A helical surface rich in arginine and lysine poses an awkward chemical problem: a binder must accommodate flexible, positively charged side chains while finding nonpolar surface between them to bury. The target here was a UVR domain-containing protein from Eubacteriales, and the binder was a nanobody. All structures and binding outcomes below were computed predictions, not measurements.

Target sequence: MRAKEKEDIRKRISAINTARIASFSAGGLPVKNMDEEKGFAVGQIRVLHREMKEAIKKEDYEGAALIRNTIQVWAKKLGEN

Starting nanobody: QVQLVESGGGLVQPGGSLRLSCAASGFGFTILYMGWYRQAPGKQRELVARFYNNGNTDYADSVKGRFTISGDNAKNTVYLQMNSLKPEDTAVYYCNALIIDDSNDGAIYTYWGQGTQVTVSS

Predicted starting complex, target first:
């Protein structure tokens, strides 16, 4: 009963992830030449974004703002050529 | 899917002013930064200004003191006030955004607008 719904959801997520990876690569970060620093920055932003959302859920808005500042340090590195 | 909608370009005389706007449409994402690049014929695309979602900004040296970027995070919108325009500012201005989706995986994307022409001429 829910098996088709779960499979449809998985297909949608996979298509979204594929488009996201391709869009990210096409949108300014070289696919074959993403250096270790930018790859590390992507990883840091993803982890920190999760932590920021958790802080917001706990109504720790000061902590969330500090995490946001750290995210922006890494985001600036992604925007540099 | 995110779309960037730009507005505000046009033709002005030297010394004039223009205000560009860019709004990101869609749901399920967080804008990390938005800003503008510009590209004049025969030149490389260059950063003009960037607004980070914590309120920080970056500017190209060539526009500091003349251009001001500001943002409204609640509206996913950024504005570029361009004052004291010079013929050298003539270019296509492209809105740019770096986003992260709100899923657990947090995929990161760069988006570009279609571009708006700014022409500074007598």
């Amino acid at each position: 009963m829910r098996a088709k719904e779960k499979e449809d959801i998985r297909k949608r997520i996979s298509a979204i992830n594929t488009a996201r990876i391709a869009s990210f690569s096409a949108g300014g970060l070289p696919v074959k030449n993403m250096d270790e620093e930018k790859g590390f920055a992507v990883g840091q932003i993803r982890v920190l974004h999760r932590e920021m959302k958790e802080a917001i859920k706990k109504e720790d808005y000061e902590g969330a703002a500090l995490i946001r500042n750290t995210i922006q340090v890494w985001a600036k590195k992604l925007g540099e050529n | 899917q995110v779309q960037l909608v730009e507005s505000g370009g046009g033709l002005v005389q030297p010394g004039g002013s223009l205000r560009l706007s860019c709004a990101a449409s869609g749901f399920g994402f967080t804008i990390l930064y938005m800003g503008w690049y510009r590209q004049a014929p025969g030149k490389q695309r260059e950063l003009v200004a960037r607004f980070y979602n914590n309120g920080n900004t970056d500017y190209a040296d060539s526009v500091k003191g003349r251009f001001t970027i500001s943002g409204d995070n609640a509206k996913n919108t950024v504005y570029l006030q361009m004052n004291s325009l010079k013929p050298e500012d003539t270019a296509v201005y492209y809105c740019n955004a770096l986003i992260i989706d709100d899923s657990n995986d947090g995929a990161i994307y760069t988006y570009w607008g279609q571009g708006t022409q700014v022409t500074v001429s007598s």

Residues are numbered sequentially along each chain, not by an antibody scheme. At the start, the nanobody's CDR1 and CDR2 loops lay mainly along target residues Arg68 to Gly79, while CDR3 covered the target from Val42 to Lys53 and reached toward Phe24. Each step altered the working design, meaning the best one so far.

## Step 1: positions 108 and 110

With valine in place of Ile108 and leucine in place of Thr110, both in CDR3, predicted association deteriorated. Ile108 had rested against target Phe24, Val42, Ile45 and Arg46; in a shifted pose, the shorter valine kept only Val42. Position 110 lost a faint touch on target Phe24. Reduced nonpolar packing was a plausible cause, though neither change was tested alone. Both were dropped.

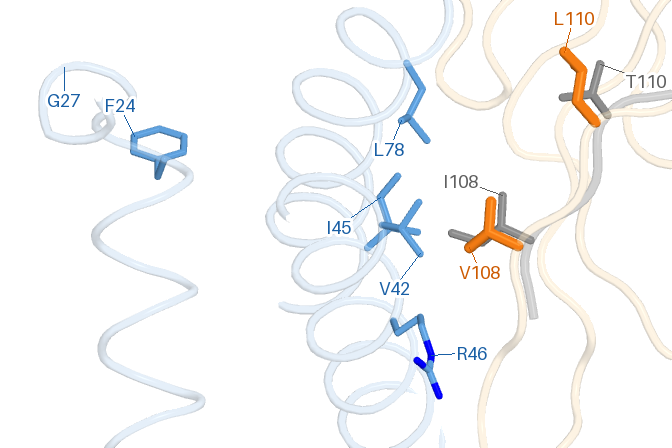
Valine in place of Ile108 and leucine in place of Thr110, with old side chains gray, new ones orange, and target residues including Phe24, Val42 and Ile45 blue. Here and below, any dashes link polar atoms that lie close in one sampled model; the text goes by what most predictions agree on, which may be fewer bonds.

## Step 2: position 102

With arginine in place of Asp102 in CDR3, modelled affinity was far lower, and the change was rejected. The aspartate's backbone had hydrogen-bonded to target Lys53, whereas the variant could not be placed reliably. A positive charge beside that lysine may have been repelled.

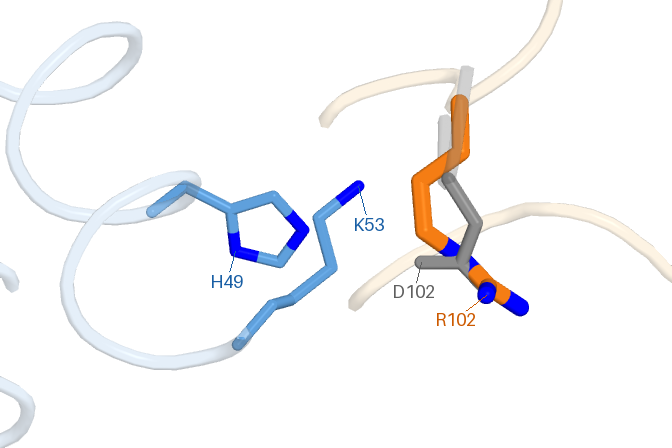
Arginine in place of Asp102, laid onto the earlier pose beside target His49 and Lys53.

## Step 3: position 108

Consider arginine in place of Ile108. Expected affinity fell far below that of the working design, so isoleucine stayed. No dependable pose emerged, but a charged group would presumably fit poorly against nonpolar target Val42 and Ile45, with positive Arg46 alongside.

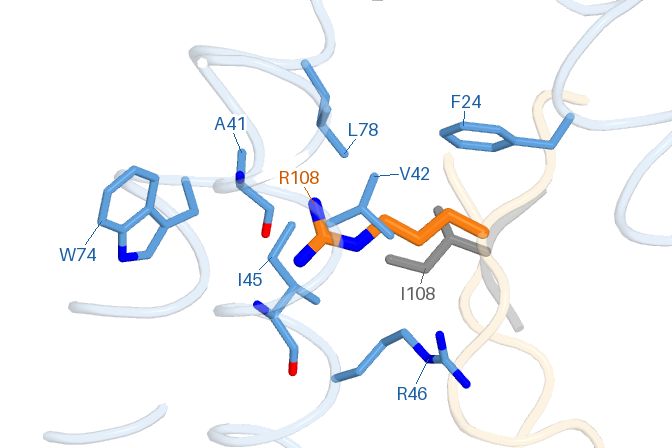
Arginine in place of Ile108, laid onto the earlier pose near target Val42, Ile45 and Arg46.

## Step 4: positions 101 and 108

Predicted binding with tryptophan in place of Asp101 and tyrosine in place of Ile108 was far worse. Asp101, in CDR3, had only grazed target His49, while Ile108 had fitted against the helix. Either large ring might have crowded the interface, but without a trustworthy pose the cause remained open. Neither was kept.

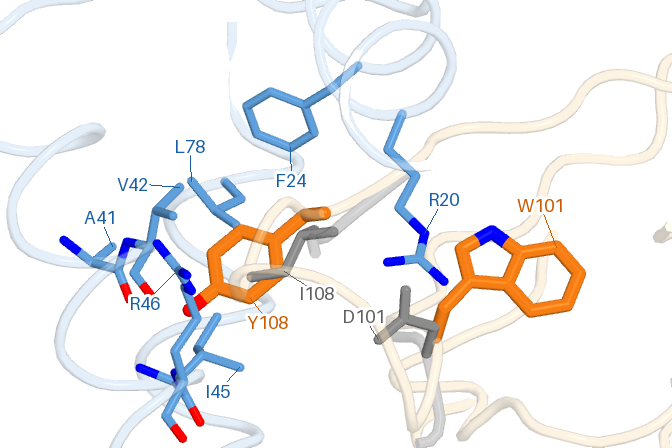
Tryptophan in place of Asp101 and tyrosine in place of Ile108, laid onto the earlier pose near target Arg20, Val42 and Arg46.

## Step 5: position 32

The binder with tyrosine in place of Leu32, in CDR1, was a weaker predicted hit and was set aside. Leucine's backbone had hydrogen-bonded to target Gln72. In a shifted pose, tyrosine instead lay against target Ile45, His49 and Ile71 and hydrogen-bonded to His49. New contacts need not be gains: accommodating the ring may have displaced a better arrangement.

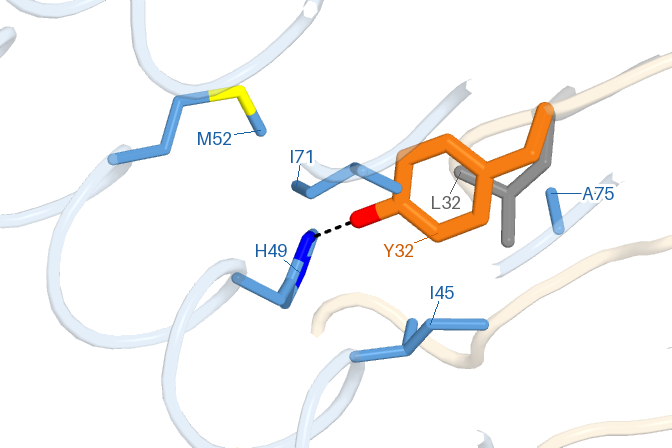
Tyrosine in place of Leu32 near target Ile45, His49 and Ile71, with the old binder laid onto the new pose.

## Step 6: position 33

Arginine in place of Tyr33, in CDR1, strongly disfavored computed binding and was discarded. Tyrosine had covered target Ala75 and Gly79. As the pose moved, arginine kept the Gly79 contact and hydrogen-bonded to the Ala75 backbone, but no longer packed against that alanine. Such small residues leave a shallow surface, which probably suited a flat ring better than a flexible, charged chain.

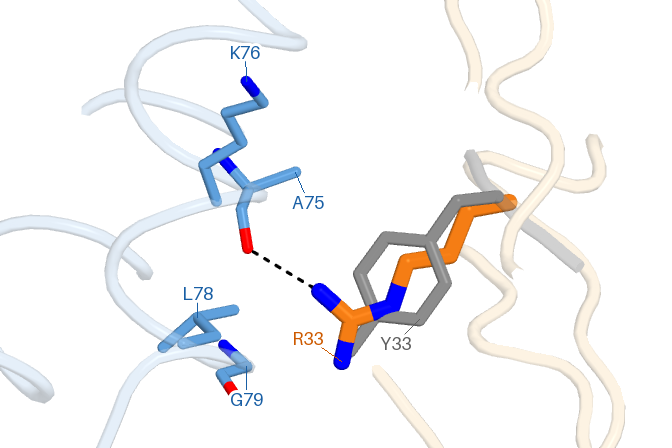
Arginine in place of Tyr33, with target Ala75, Lys76, Leu78 and Gly79.

## Step 7: positions 53 and 108

With serine in place of Asn53 and alanine in place of Ile108, modelled association deteriorated sharply. Asn53, in CDR2, had touched target Arg68 and hydrogen-bonded to Gln72. Shortening both side chains may have sacrificed polar and nonpolar contacts together, but no reliable pose was available to show it. The pair was dropped.

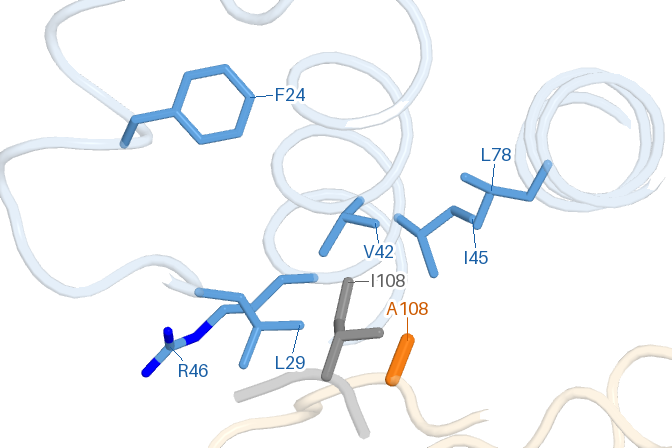
Alanine in place of Ile108, with target Phe24, Val42, Ile45 and Arg46.

## Step 8: positions 33 and 102

The variant with glycine in place of Tyr33 and glutamate in place of Asp102 had far lower predicted affinity and was rejected. Its placement was uncertain. Glycine removed the ring over target Ala75 and Gly79, while glutamate preserved the charge near target Lys53. The lost ring was the likelier culprit, though that was only an inference.

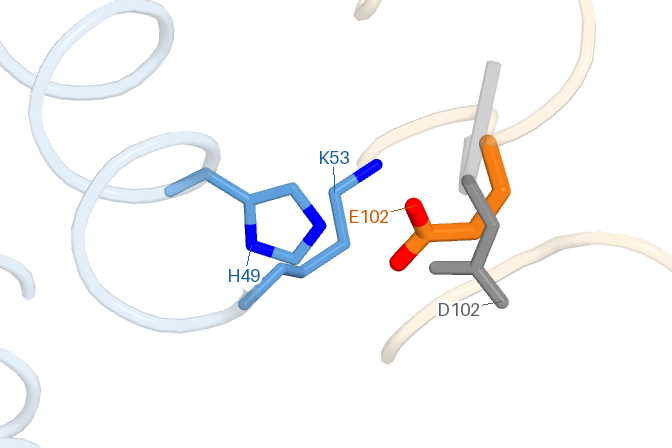
Glutamate in place of Asp102, laid onto the earlier pose beside target His49 and Lys53.

## Step 9: position 33

Consider tryptophan in place of Tyr33. Predicted affinity rose, and this became the working design. Tryptophan still covered target Ala75 and Gly79 and added a hydrogen bond to the Ala75 backbone. Its indole offers a broad face and an NH donor together, which probably suited this shallow surface.

The pose also shifted. Binder Leu32 reached target Ala75, and the nanobody's framework Tyr37 met target Glu80 and bonded to its backbone, while binder Arg50 let go of target Gly79.

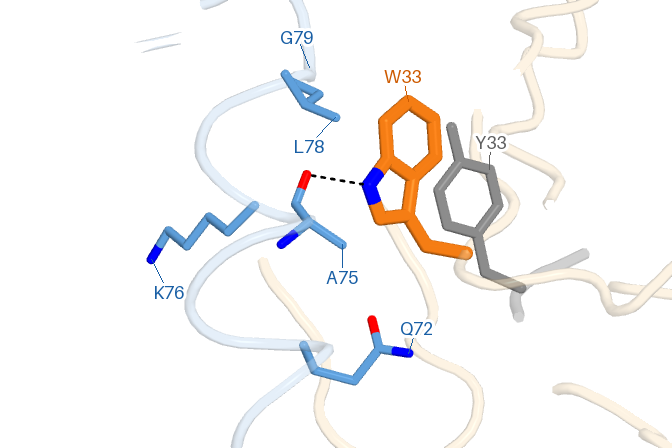
Tryptophan in place of Tyr33, with target Gln72, Ala75 and Gly79.

## Step 10: positions 52 and 109

Computed binding with phenylalanine in place of both Tyr52 and Tyr109 was about equal to that of the working design, so the tyrosines stayed. In CDR2, Phe52 still lay against target Gln72 and Lys76. In CDR3, Tyr109 had by now been touching target Ala22, Phe24, Leu29 and Pro30 and bonding to the Ala22 backbone; Phe109 merely brushed target Gly28. In the shifted pose, target Lys76 lost its salt bridge to binder Asp58, but its backbone gained a bond from binder Arg50. Neither hydroxyl appeared essential.

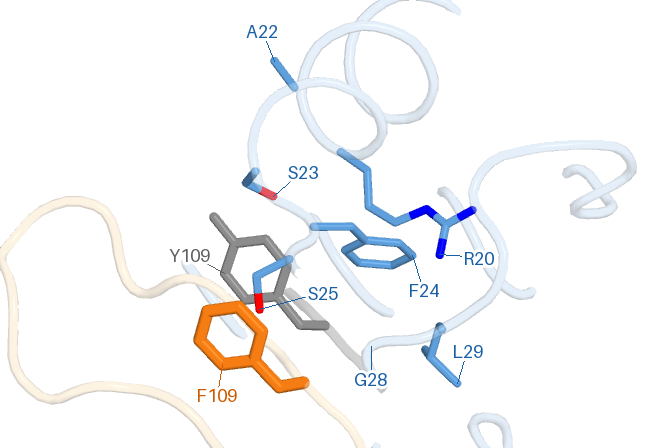
Phenylalanine in place of Tyr109, with target Ala22, Phe24, Gly28 and Leu29.

## Step 11: positions 106 and 109

The binder with leucine in place of Gly106 and glutamate in place of Tyr109 was a stronger predicted hit, and both CDR3 changes were carried forward. Glycine had offered a backbone hydrogen bond to target Arg46; leucine instead leaned on target His49 and Arg50. Glutamate gave up tyrosine's contacts and found no lasting partner. As the pose moved, binder Asp102 exchanged its backbone bond to target Lys53 for a salt bridge. Leucine's packing may have helped, as may extra negative charge near a basic surface, but the two were not separated.

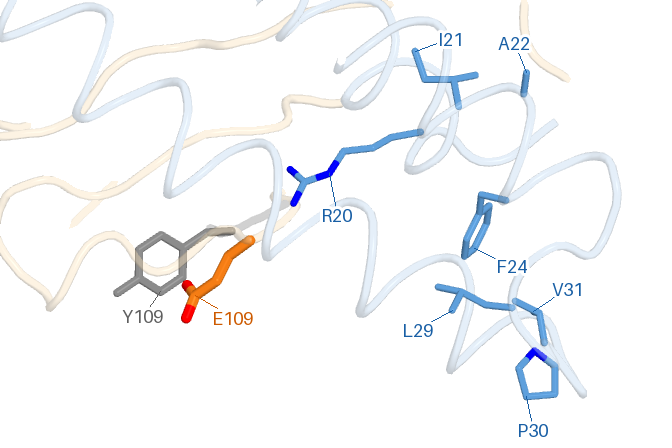
Glutamate in place of Tyr109, with target Arg20, Ala22, Phe24, Leu29 and Pro30.

## Step 12: position 32

Glutamine in place of Leu32 disfavored predicted binding, so leucine remained. Glutamine hydrogen-bonded to target Gln72, as leucine's backbone had, but lost the packing against target Ala75. A polar amide was probably a poorer neighbor for that methyl group.

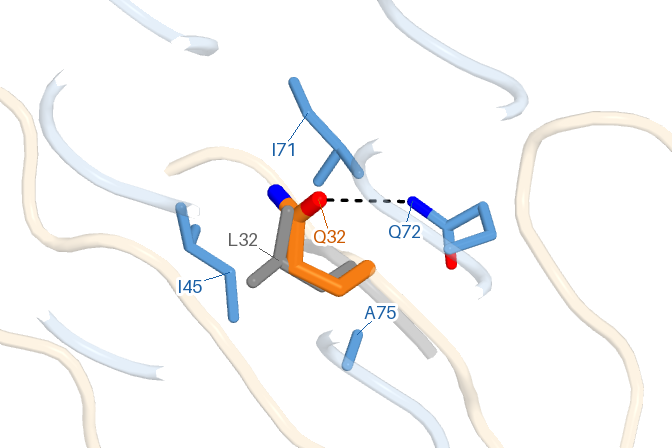
Glutamine in place of Leu32, with target Ile45, Ile71, Gln72 and Ala75.

## Step 13: position 33

With tyrosine in place of Trp33, modelled association deteriorated, and tryptophan was retained. The reversion still covered target Ala75 and Gly79 but lost the bond to the Ala75 backbone. Binder Arg50 regained target Gly79, while binder Tyr37 and Arg45 lost target Glu80. Tryptophan's advantage thus seemed to include its neighbors' contacts as well as its own.

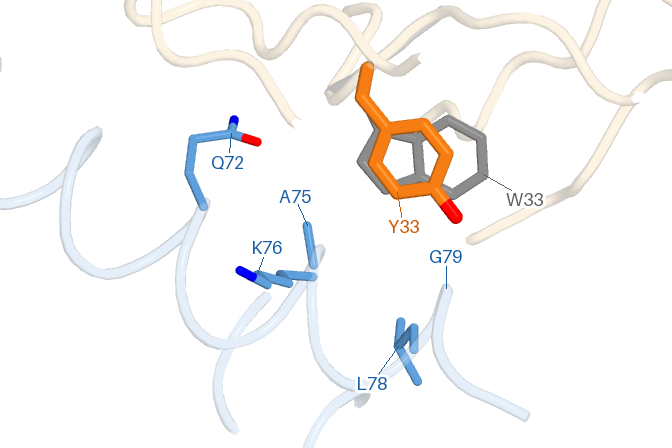
Tyrosine in place of Trp33, with target Gln72, Ala75 and Gly79.

## Step 14: position 32

Expected affinity with histidine in place of Leu32 was far lower, and the change was dropped. Histidine met target Ile45 and Ile71 instead of Gln72 and Ala75. Binder Asn53 also lost its hydrogen bond to target Gln72, although binder Asn56 gained one. As with tyrosine, a ring here seemed to disturb the fit around Gln72.

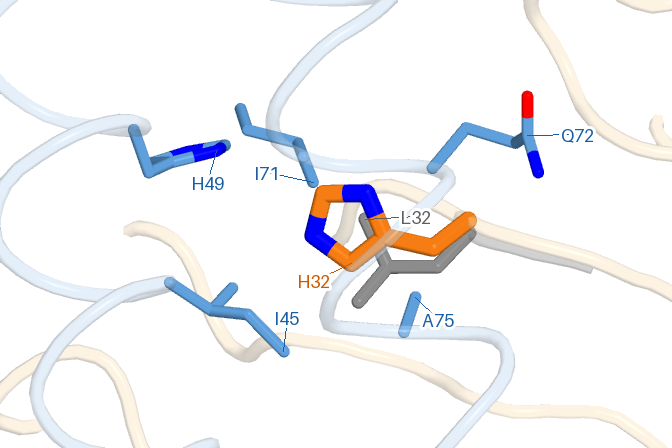
Histidine in place of Leu32, with target Ile45, Ile71, Gln72 and Ala75.

## Step 15: positions 54 and 100

Consider threonine in place of both Asn54 in CDR2 and Ile100 in CDR3. Computed affinity was lowered, and neither change was kept. Thr54 hydrogen-bonded to target Gln72 rather than Asn69, and binder Leu32 and Asn53 lost their bonds to that glutamine. Thr100 lost isoleucine's hold on target Arg46 and His49, and the salt bridge to target Lys53 disappeared. Either disruption could have accounted for the decline.

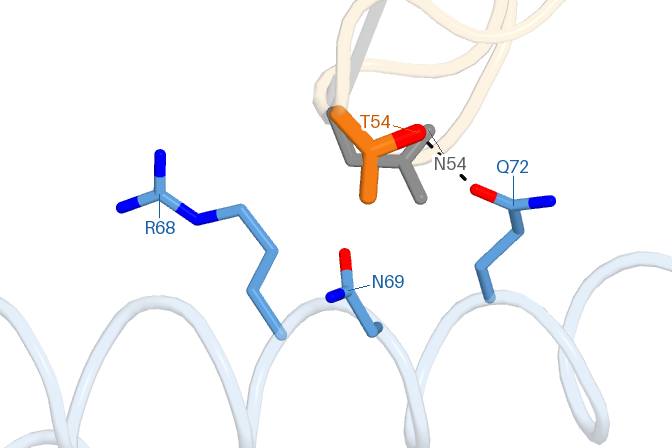
Threonine in place of Asn54, with target Arg68, Asn69 and Gln72.

## Step 16: position 102

Predicted binding with serine in place of Asp102 was about the same, so aspartate stayed. Serine kept neither the hydrogen bond to target His49 nor the salt bridge to Lys53, so the contacts did not explain the result. Exposed ion pairs often contribute little, because water competes for both partners.

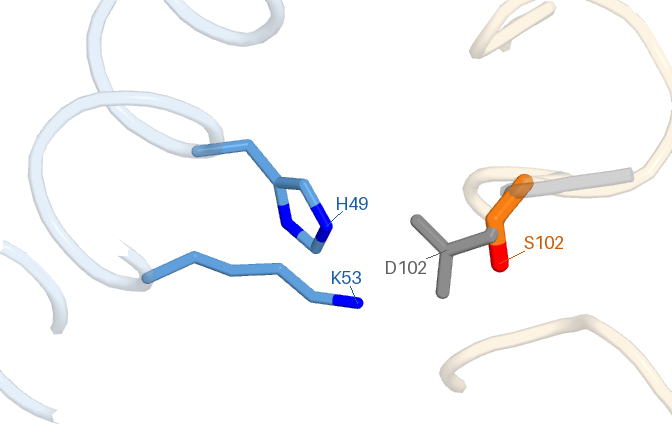
Serine in place of Asp102, with target His49 and Lys53.

## Step 17: position 108

The binder with tyrosine in place of Ile108, this time as a single change, was a far weaker predicted hit and was rejected. Of target Val42, Ile45 and Arg46, tyrosine retained only Val42. Binder Thr30 and Asp102 also lost contacts with target His49, and binder Ile100 with target Arg46. The rigid ring probably fitted badly enough to unsettle other parts of the interface.

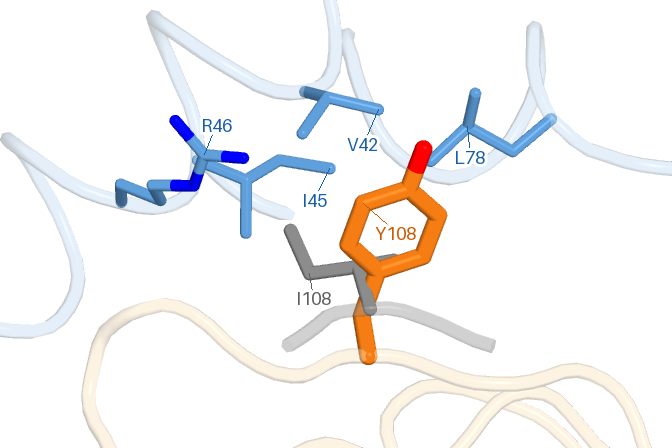
Tyrosine in place of Ile108, with target Val42, Ile45, Arg46 and Leu78.

## Step 18: positions 52 and 106

Tryptophan in place of both Tyr52 and Leu106 strongly disfavored modelled binding, and the pair was discarded. Tyr52 had rested on target Gln72 and Lys76, and Leu106 on target His49 and Arg50. No credible pose emerged; excess bulk at either position was a possible cause.

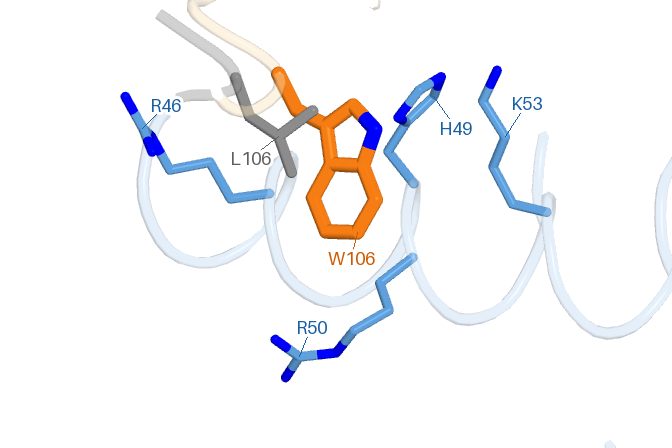
Tryptophan in place of Leu106, laid onto the earlier pose near target Arg46, His49, Arg50 and Lys53.

## What this target wants

The best design carried tryptophan in place of Tyr33, leucine in place of Gly106 and glutamate in place of Tyr109. Its interface was confidently modelled, and its predicted binding was far better than that of the start.

Final nanobody: QVQLVESGGGLVQPGGSLRLSCAASGFGFTILWMGWYRQAPGKQRELVARFYNNGNTDYADSVKGRFTISGDNAKNTVYLQMNSLKPEDTAVYYCNALIIDDSNDLAIETYWGQGTQVTVSS

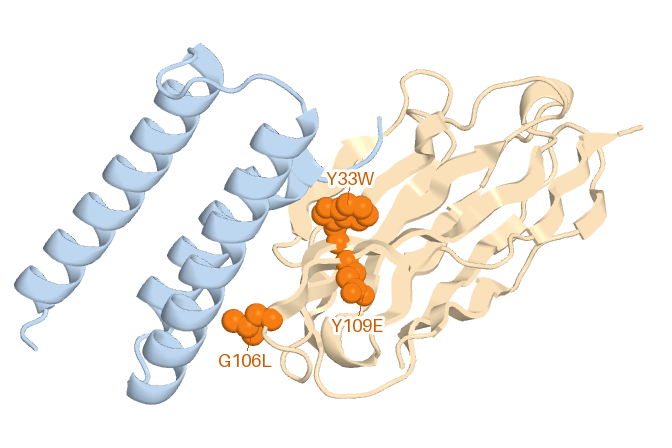
The whole final complex, with the target pale blue, the binder pale orange, and side chains that differ from the start as orange spheres.

The predictions favored well-fitted hydrophobic side chains amid the target's charges. The clearest preferences were tryptophan at binder position 33, over target Ala75 and Gly79; leucine at 32, beside target Gln72 and Ala75; and isoleucine at 108, against target Val42, Ile45 and Arg46. Support for binder Ile100, Leu106, Glu109 and the hydrogen-bonding Asn53 and Asn54 came only from paired changes. Position 102 tolerated aspartate or serine, and position 52 appeared to accept tyrosine or phenylalanine.

The predictions argued against arginine at binder positions 33, 102 and 108, against polar or aromatic replacements at 32, and against tyrosine at 108. Less certainly, they also disfavored shortening the side chain at 108, removing the ring at 33, and enlarging 52 and 106 together.